# Fitting a minibinder to the strands of a DUF1822 family protein

The chemical problem at this site was to cover a mixed surface. The target, a DUF1822 family protein, presented hydrophobic side chains, charged groups and open backbone along its strands and loops. A binder has to bury the greasy parts of such a surface while giving a partner to any polar group it cuts off from water.

Target sequence: MKLIFSVRTDPQPSEPTVKRAKLFDVEFQLGRQPAVLLMAITPETEQKVGVLVQLHPANGETYLPTNFQLSLLTETGEILQTVQSRSQDNYIQLKRFRGLVGERFNLQLRLGSTSIKESFTI

Starting 67-residue minibinder: MIYYDGKRIRPEDIRQAFRAPGFETYIFIVVAEGVYEIDIRNAADRAELLRFLKENVPAKLVVDDVQ

Folding the sequences together gives this model.
Amino acid sequence: MKLIFSVRTDPQPSEPTVKRAKLFDVEFQLGRQPAVLLMAITPETEQKVGVLVQLHPANGETYLPTNFQLSLLTETGEILQTVQSRSQDNYIQLKRFRGLVGERFNLQLRLGSTSIKESFTI
Amino acid sequence: MIYYDGKRIRPEDIRQAFRAPGFETYIFIVVAEGVYEIDIRNAADRAELLRFLKENVPAKLVVDDVQ
Repeated sequence: MKLIFSVRTDPQPSEPTVKRAKLFDVEFQLGRQPAVLLMAITPETEQKVGVLVQLHPANGETYLPTNFQLSLLTETGEILQTVQSRSQDNYIQLKRFRGLVGERFNLQLRLGSTSIKESFTI
Repeated sequence: MIYYDGKRIRPEDIRQAFRAPGFETYIFIVVAEGVYEIDIRNAADRAELLRFLKENVPAKLVVDDVQ
């Protein structure tokens, strides 16, 4: 009855693509709509990085809620990109963008009247 | 049961399991408390975990981006 699976962890390369997953619980009128934000930061030059940002469902459904918005903002709040989910999207993704090491940006998640903004430093 | 990095993950506690484009060595497993970032560089071992998930977790909760 009990199934056991052990995951083997290999040493990572010394040069990091930094990858992060963060669970967001977003409270809405109809209940929580948790989602996972994924971010990968890949060195391109000694001071430049490429940034990949994705939003994935975590509410027990295959697809994101329709019209879940993911936005890239400047530090001062200006919208640089917005993407939103449709009825059959397993995830949504910003167009890849570039930044300098140490540069700050904001990501905003919005569903209906509720939004969450998170600040990041490269 | 999945054992990862000294932690135990029961299949019945999994709310979502998925792979993502651009994160090819990872399987992400969501539970009530957060997200496990399971990095498996060996492709055969990763496929074995995916098979375990598909056999023990409802299919709609396991999102595999490999067609």

Every structure and outcome here was a computational prediction, with nothing measured at the bench.

At the start, binder strand 1 paired with the backbone of target Leu3 and Phe5, and the binder's helix lay against the Phe5 side chain. Binder strands 3 to 5 and their loops covered the surface around target Ala21, Val36 and Leu38. Each step mutated the current lead, meaning the best binder so far, and was compared with it.

## The sheet face and its adjoining loop

Step 1 made p.Val30Lys and p.Glu48Thr, which would probably compromise binding severely. Binder Val30, on strand 4, had rested against target Leu23 and Ala58, and the binder's helical Glu48 against target Phe5. The variant could not be placed reliably. A charge on a nonpolar patch was a plausible cause, though neither mutation was tested alone.

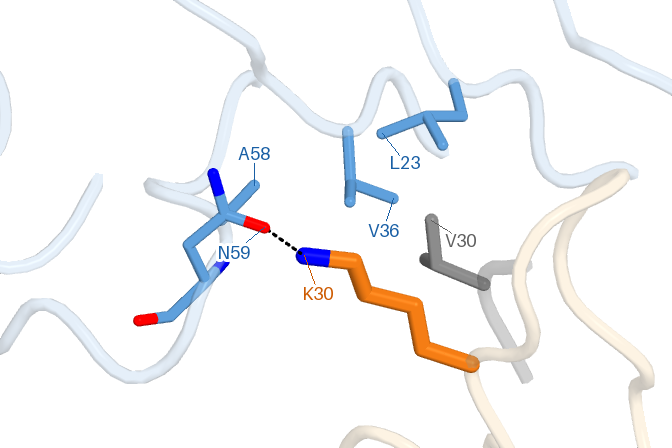
The site of p.Val30Lys, with the old side chain gray, the new one orange, and target Leu23, Val36, Ala58 and Asn59 blue. The close-ups each come from a single predicted structure, whose polar contacts are dashed; the text follows the consensus of the predictions, so the two can differ.

In step 2, predicted affinity after p.Phe18Tyr and p.Asn56Asp was reduced. On binder strand 3, Phe18 had contacted target Val36 and His56, whereas tyrosine kept only His56, perhaps because its hydroxyl suited the spot poorly. In the helix, the new aspartate lost asparagine's marginal contact with target Leu3.

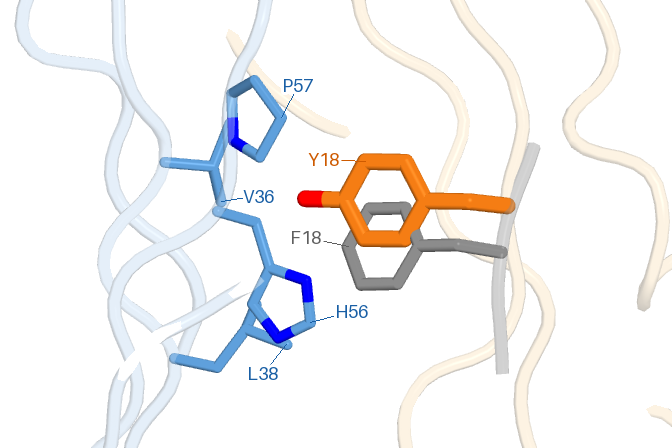
Binder p.Phe18Tyr beside target Val36, Leu38, His56 and Pro57.

Once p.Phe18Asn was made in step 3, the binder was expected to grip more loosely than the current lead. Asparagine lost target Val36 and only grazed target His56, and binder Val30 let go of target Ala58. A small polar group apparently could not replace the ring's nonpolar surface.

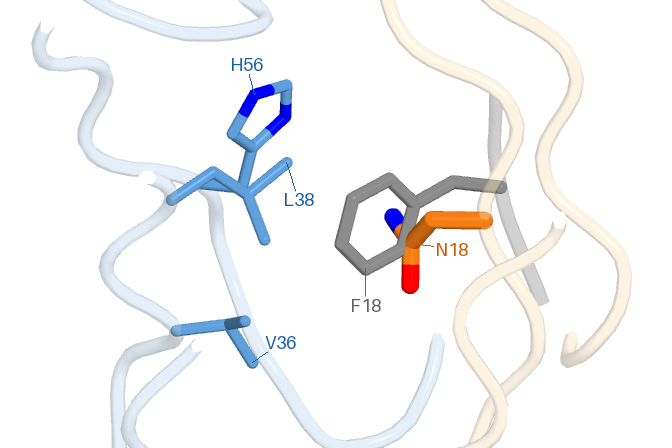
Binder p.Phe18Asn with target Val36, Leu38 and His56.

With p.Val30Tyr and p.Phe52Tyr in step 4, binding would probably be badly compromised. Binder Tyr30 kept target Leu23 and Ala58 and added Asn59, while Tyr52 on the binder's helix kept target Phe5 and added Leu3. Even allowing for losses at target Gly60 and Glu61, the contacts did not explain so large a drop.

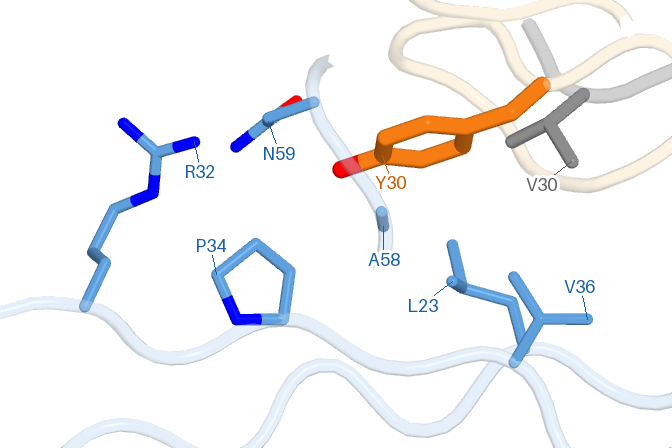
Binder p.Val30Tyr among target Leu23, Val36, Ala58 and Asn59.

Modelled affinity after step 5, p.Ala20Ser with p.Asp45Arg, was reduced. Ala20, in the binder loop after strand 3, had just brushed target Leu38, Gln54 and His56. Serine hydrogen bonded to Gln54 and His56, but the binder shifted. On the helix, arginine lost aspartate's faint contact with target Arg8, possibly through charge repulsion. Either mutation could have been responsible.

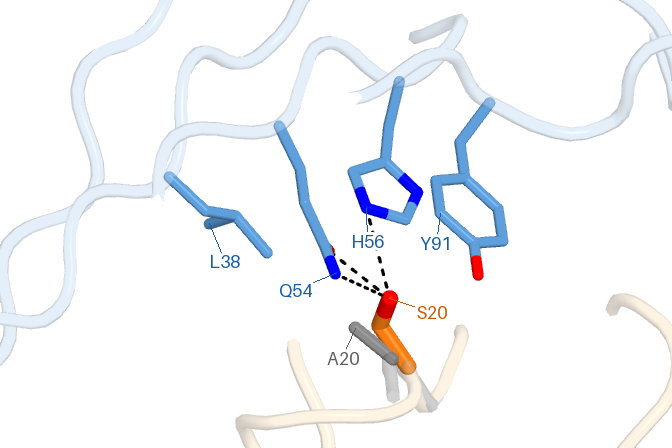
Binder p.Ala20Ser near target Leu38, Gln54, His56 and Tyr91.

Once step 6 introduced p.Pro21Met and p.Phe23Lys, the predicted grip was far looser. In the same binder loop, Pro21 had lain against target Tyr91 and made a backbone hydrogen bond to target Gln54. Binder Phe23 had nestled among target Lys19, Leu38, Met39, Ala40 and Gln54. No dependable binding mode remained, plausibly because the loop lost both its stiffening proline and a well-surrounded ring.

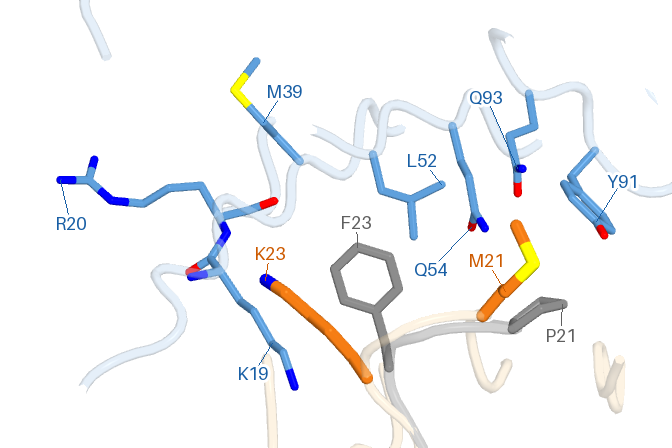
Binder p.Pro21Met and p.Phe23Lys, overlaid on the earlier design's pose, with target Lys19, Met39, Leu52, Gln54 and Tyr91.

Step 7 combined p.Ala20Leu and p.Glu48Ile, which would probably weaken binding greatly. The binder's position became uncertain, leaving no new contacts to read. Leucine may have been too bulky for alanine's place by target Leu38, Gln54 and His56, although the helix contact with target Phe5 was mutated too.

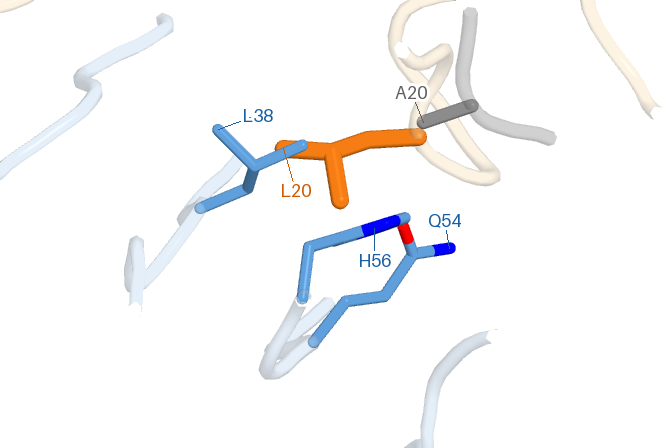
Binder p.Ala20Leu, overlaid on the earlier design's pose, with target Leu38, Gln54 and His56.

In step 8, computed affinity after p.Val35Trp and p.Asn56Gly was sharply reduced. Val35, on binder strand 5, had fitted among target Ala21, Leu23 and Val36, and the variant found no convincing placement. Tryptophan may have overfilled that space, or glycine may have loosened the helix near target Leu3. The starting design remained the current lead.

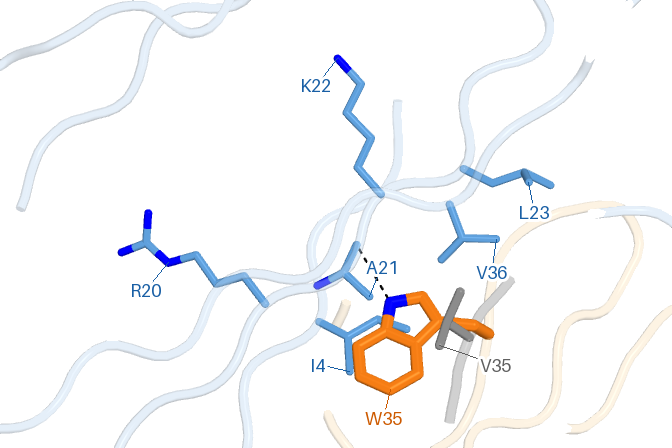
Binder p.Val35Trp against target Ala21, Lys22, Leu23 and Val36.

## Charged side chains and the paired strand

Once p.Tyr26Asp was made in step 9, the binder was predicted to grip more tightly. Tyr26, on binder strand 4, had simply leaned on target Lys19. Aspartate kept that contact and added a salt bridge, and binder Thr25 gained a hydrogen bond to the same lysine. These gains apparently outweighed losses such as binder Glu37's hold on target Ala21. This variant became the current lead.

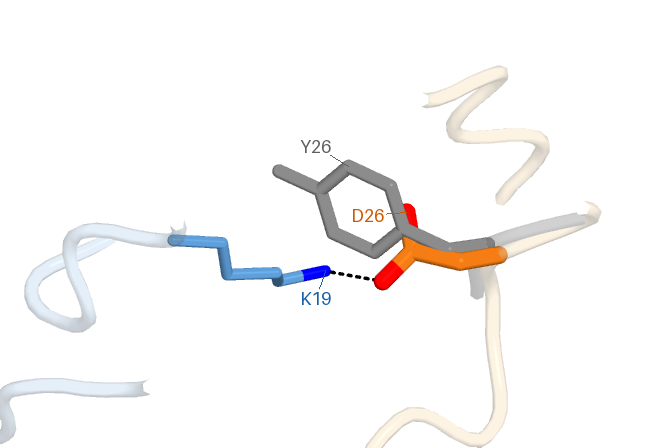
Binder p.Tyr26Asp next to target Lys19.

Step 10, p.Arg41Lys, would probably leave binding about the same. Arginine in this binder loop had only skimmed target Asp10, Pro13 and Glu15, whereas lysine formed a salt bridge with Glu15. Ion pairs on loops often barely repay the cost of shedding water and losing mobility, which may have applied here. The mutation was not kept.

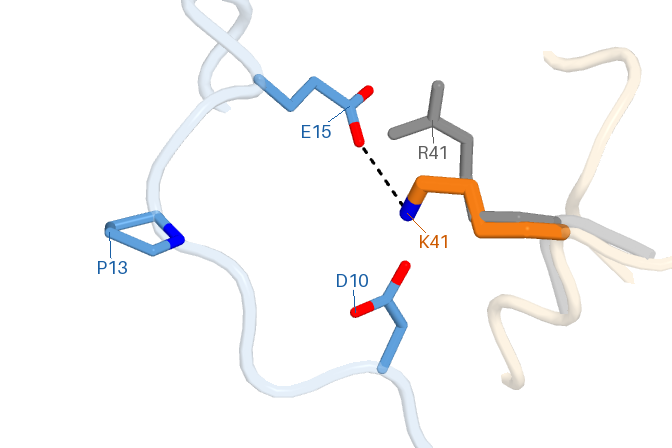
Binder p.Arg41Lys near target Asp10, Pro13 and Glu15.

Predicted affinity after p.Tyr3Val, in step 11, was essentially unchanged. Valine on binder strand 1 lost target Ile4 but kept the contact with target Ser6 and the backbone hydrogen bonds to target Phe5 and Val7. This suggested that strand pairing mattered more here than the ring. The current lead retained its tyrosine.

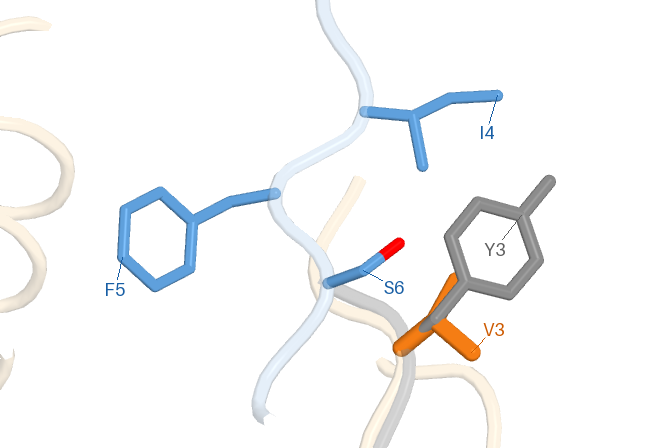
Binder p.Tyr3Val alongside target Ile4, Phe5 and Ser6.

## The loops and the rim of the sheet

Once step 12 introduced p.Gln16Arg and p.Lys60His, the modelled grip was tighter. Gln16, on binder strand 3, had already hydrogen bonded to the target backbone from Pro57 to Glu61. Arginine kept most of that bonding and extended the packing from target Ala58 to Pro57 and Asn59, as suits a long side chain with a hydrogen-donating tip. Binder His60, in a loop, only grazed target Gly60, as lysine had. The contacts pointed to arginine, but its effect was not isolated. Both mutations entered the current lead.

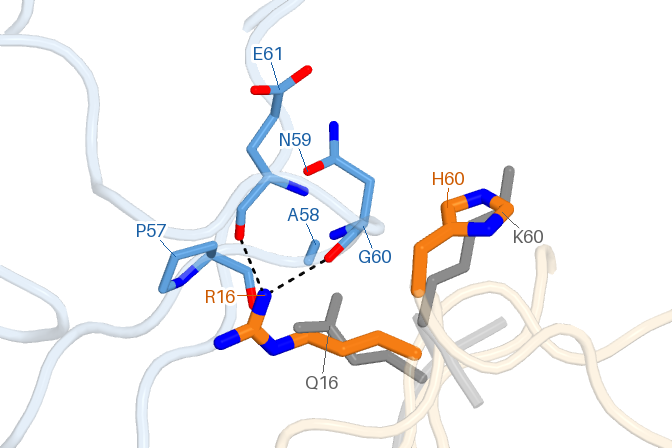
Binder p.Gln16Arg and p.Lys60His with target Pro57, Ala58, Asn59, Gly60 and Glu61.

With p.Phe23Tyr in step 13, binding would probably be compromised. Tyrosine kept the loop phenylalanine's packing partners and added hydrogen bonds to the backbone of target Leu38, Met39, Ala40 and Leu52. However, binder Phe18 lost target Leu38. Burying the hydroxyl may have cost more, in lost hydration or crowding, than its bonds returned.

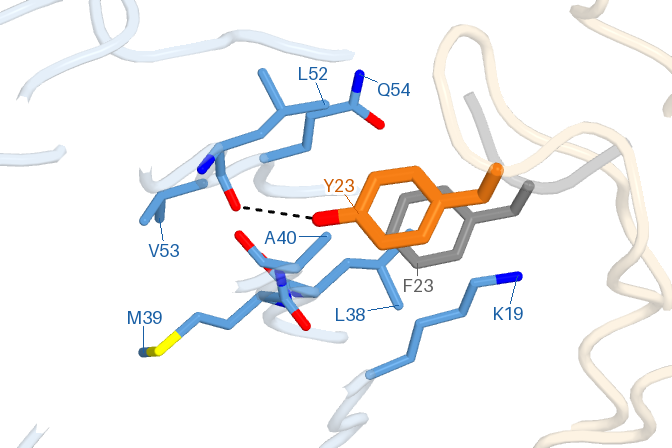
Binder p.Phe23Tyr among target Lys19, Leu38, Met39, Ala40, Leu52 and Gln54.

In step 14, computed affinity after p.Tyr4Asp and p.Asp26Trp was about unchanged. Tryptophan gave up the salt bridge to target Lys19 and found no lasting contact, while binder Phe23 and Thr25 also left that lysine. The binder shifted, with its new Asp4 on strand 1 meeting target Val7 and its Glu37 meeting target Ala21. Gains may have offset losses, and neither mutation was kept.

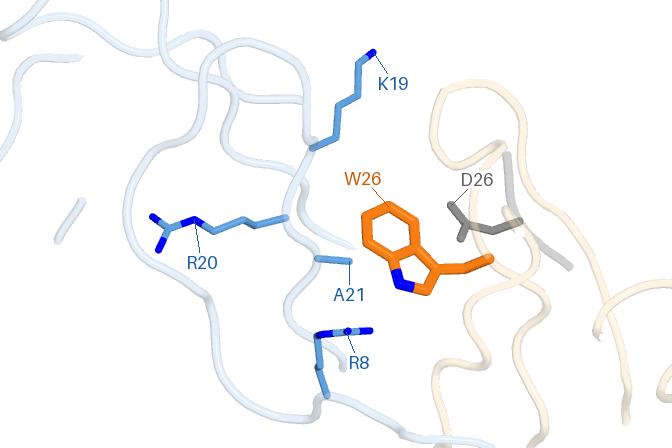
Binder p.Asp26Trp with target Arg8, Lys19, Arg20 and Ala21.

Once p.Tyr4His was made in step 15, the binder was expected to grip about as tightly as the current lead, which stayed in place. Tyrosine had hardly reached target Ser6, and histidine had no consistent partner, so there was probably little to lose.

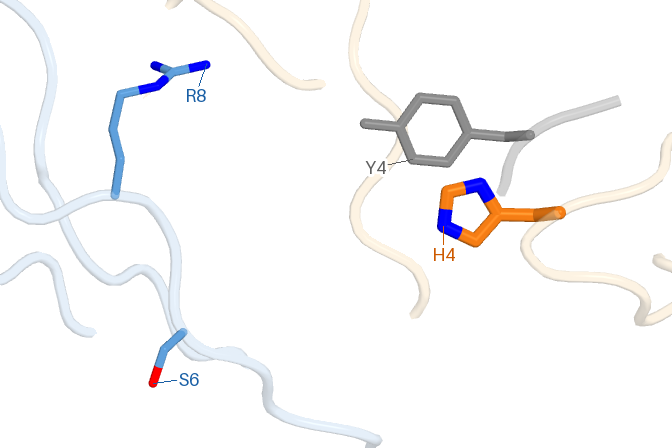
Binder p.Tyr4His near target Ser6 and Arg8.

Step 16 made p.Ala20Gln, which would probably compromise binding severely. This mutation alone left the binder without a trustworthy placement. Together with the serine and leucine variants, it suggested that alanine's light contact with target Leu38, Gln54 and His56 concealed a space too tight for larger groups.

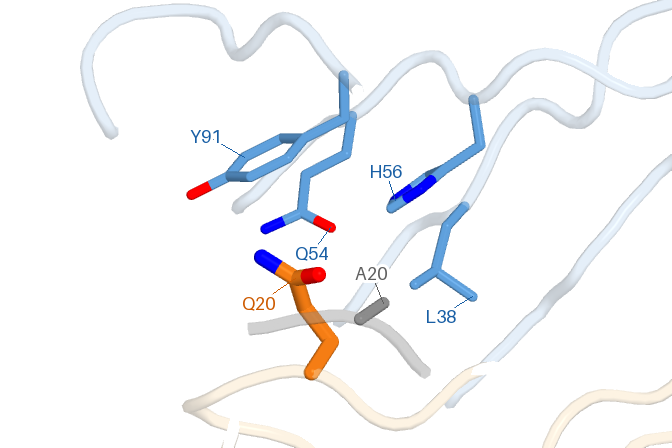
Binder p.Ala20Gln facing target Leu38, Gln54, His56 and Tyr91.

Predicted affinity after step 17, p.Pro21Ile with p.Arg41Phe, was greatly reduced, and the arrangement of the complex was uncertain. Binder Arg41 had only brushed target Gln12, whereas binder Pro21 had engaged target Gln54 and Tyr91. Losing proline was the likelier cause, though it was never replaced on its own.

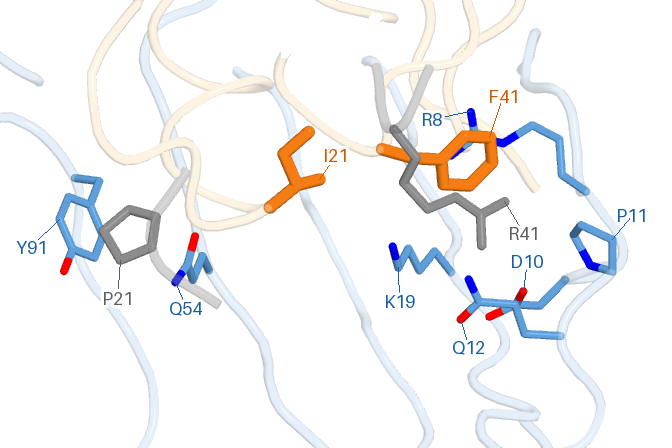
Binder p.Pro21Ile and p.Arg41Phe, overlaid on the earlier design's pose, with target Asp10, Gln12, Gln54 and Tyr91.

## The helix and strands 4 and 5

Once step 18 introduced p.Glu37Ile and p.Phe52Tyr, the binder was predicted to grip more tightly. On binder strand 5, Glu37 had contacted only target Lys19, while isoleucine, a nonpolar residue well suited to strands, covered target Lys19, Arg20 and Ala21. Binder Phe52 had by then lost regular contact, but tyrosine lay against target Leu3 and Phe5 and hydrogen bonded to the Leu3 backbone. Binder strand 1 also regained backbone pairing.

Both mutations entered the current lead, and the credit could not be divided. The same tyrosine had appeared in step 4, which hinted that p.Val30Tyr caused that loss, although the background differed.

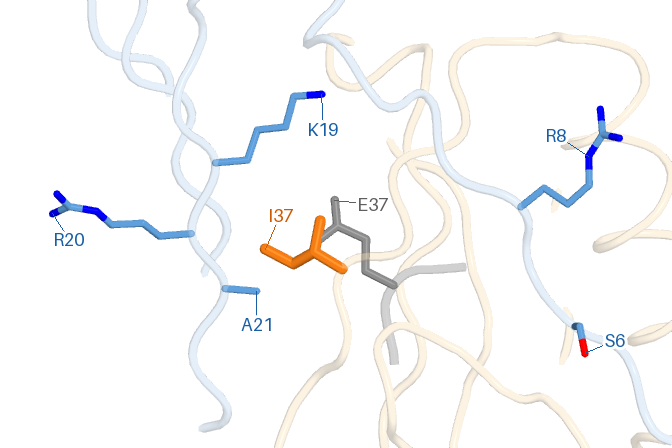
Binder p.Glu37Ile beside target Lys19, Arg20 and Ala21.

With p.Asp26Tyr in step 19, binding would probably be much weaker. The restored tyrosine still touched target Lys19 but could not form the salt bridge. Binder Thr25 and Ile37 also lost that lysine, and binder Val30 lost target Ala58. This reversal supported step 9 and suggested that aspartate helped position the lysine for neighboring contacts. The aspartate stayed.

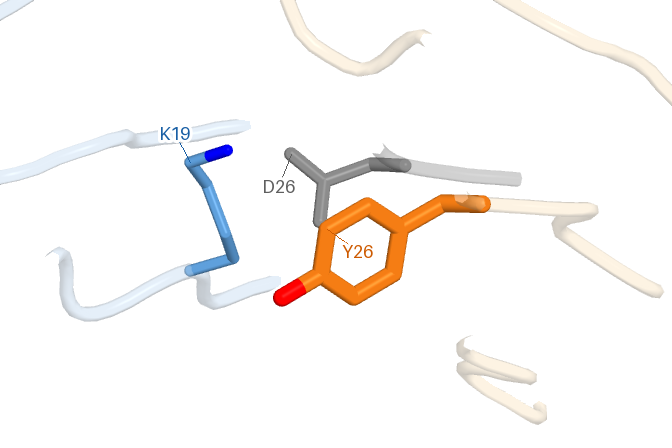
Binder p.Asp26Tyr next to target Lys19.

## The interface as a whole

The best design came from step 18 and carried p.Gln16Arg, p.Tyr26Asp, p.Glu37Ile, p.Phe52Tyr and p.Lys60His. Its interface was modelled with confidence, and its predicted binding was far better than the starting design's.

Final sequence: MIYYDGKRIRPEDIRRAFRAPGFETDIFIVVAEGVYIIDIRNAADRAELLRYLKENVPAHLVVDDVQ

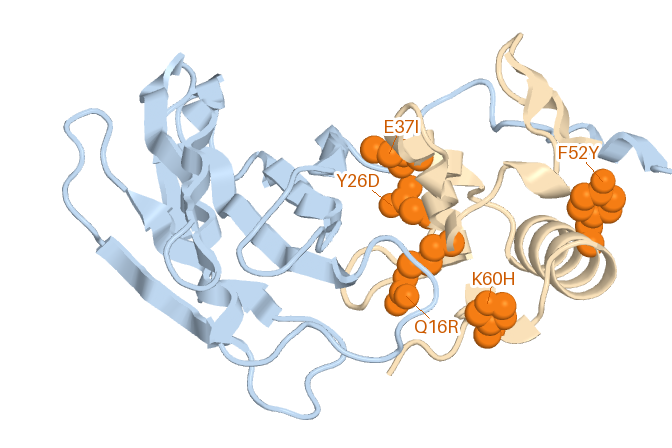
The final complex, with the target pale blue, the binder pale orange and the side chains that differ from the start as orange spheres.

The predictions favored a closely fitted nonpolar center. That meant phenylalanine at binder position 18, over target Val36 and His56, and at binder position 23, beside target Leu38 and Ala40, with small Ala20 in the binder loop between them. Binder Pro21, Val30 and Val35 also appeared worth preserving, although the evidence came from paired mutations.

Around that center, they favored aspartate over tyrosine at binder position 26, facing target Lys19, though tryptophan was tolerated alongside p.Tyr4Asp in a shifted complex. They also favored binder Arg16 with His60 near the target's Ala58 loop, and binder Ile37 with Tyr52, over target Ala21 and Phe5 respectively. Binder strand 1 seemed to rely on backbone pairing and accepted other side chains at positions 3 and 4.

The changes to avoid, by these predictions, were extra bulk at binder position 20 and polar replacements for the central phenylalanines, and probably also large or charged groups at the central valines and loss of the loop proline. An added hydrogen bond or salt bridge did not by itself guarantee better predicted binding.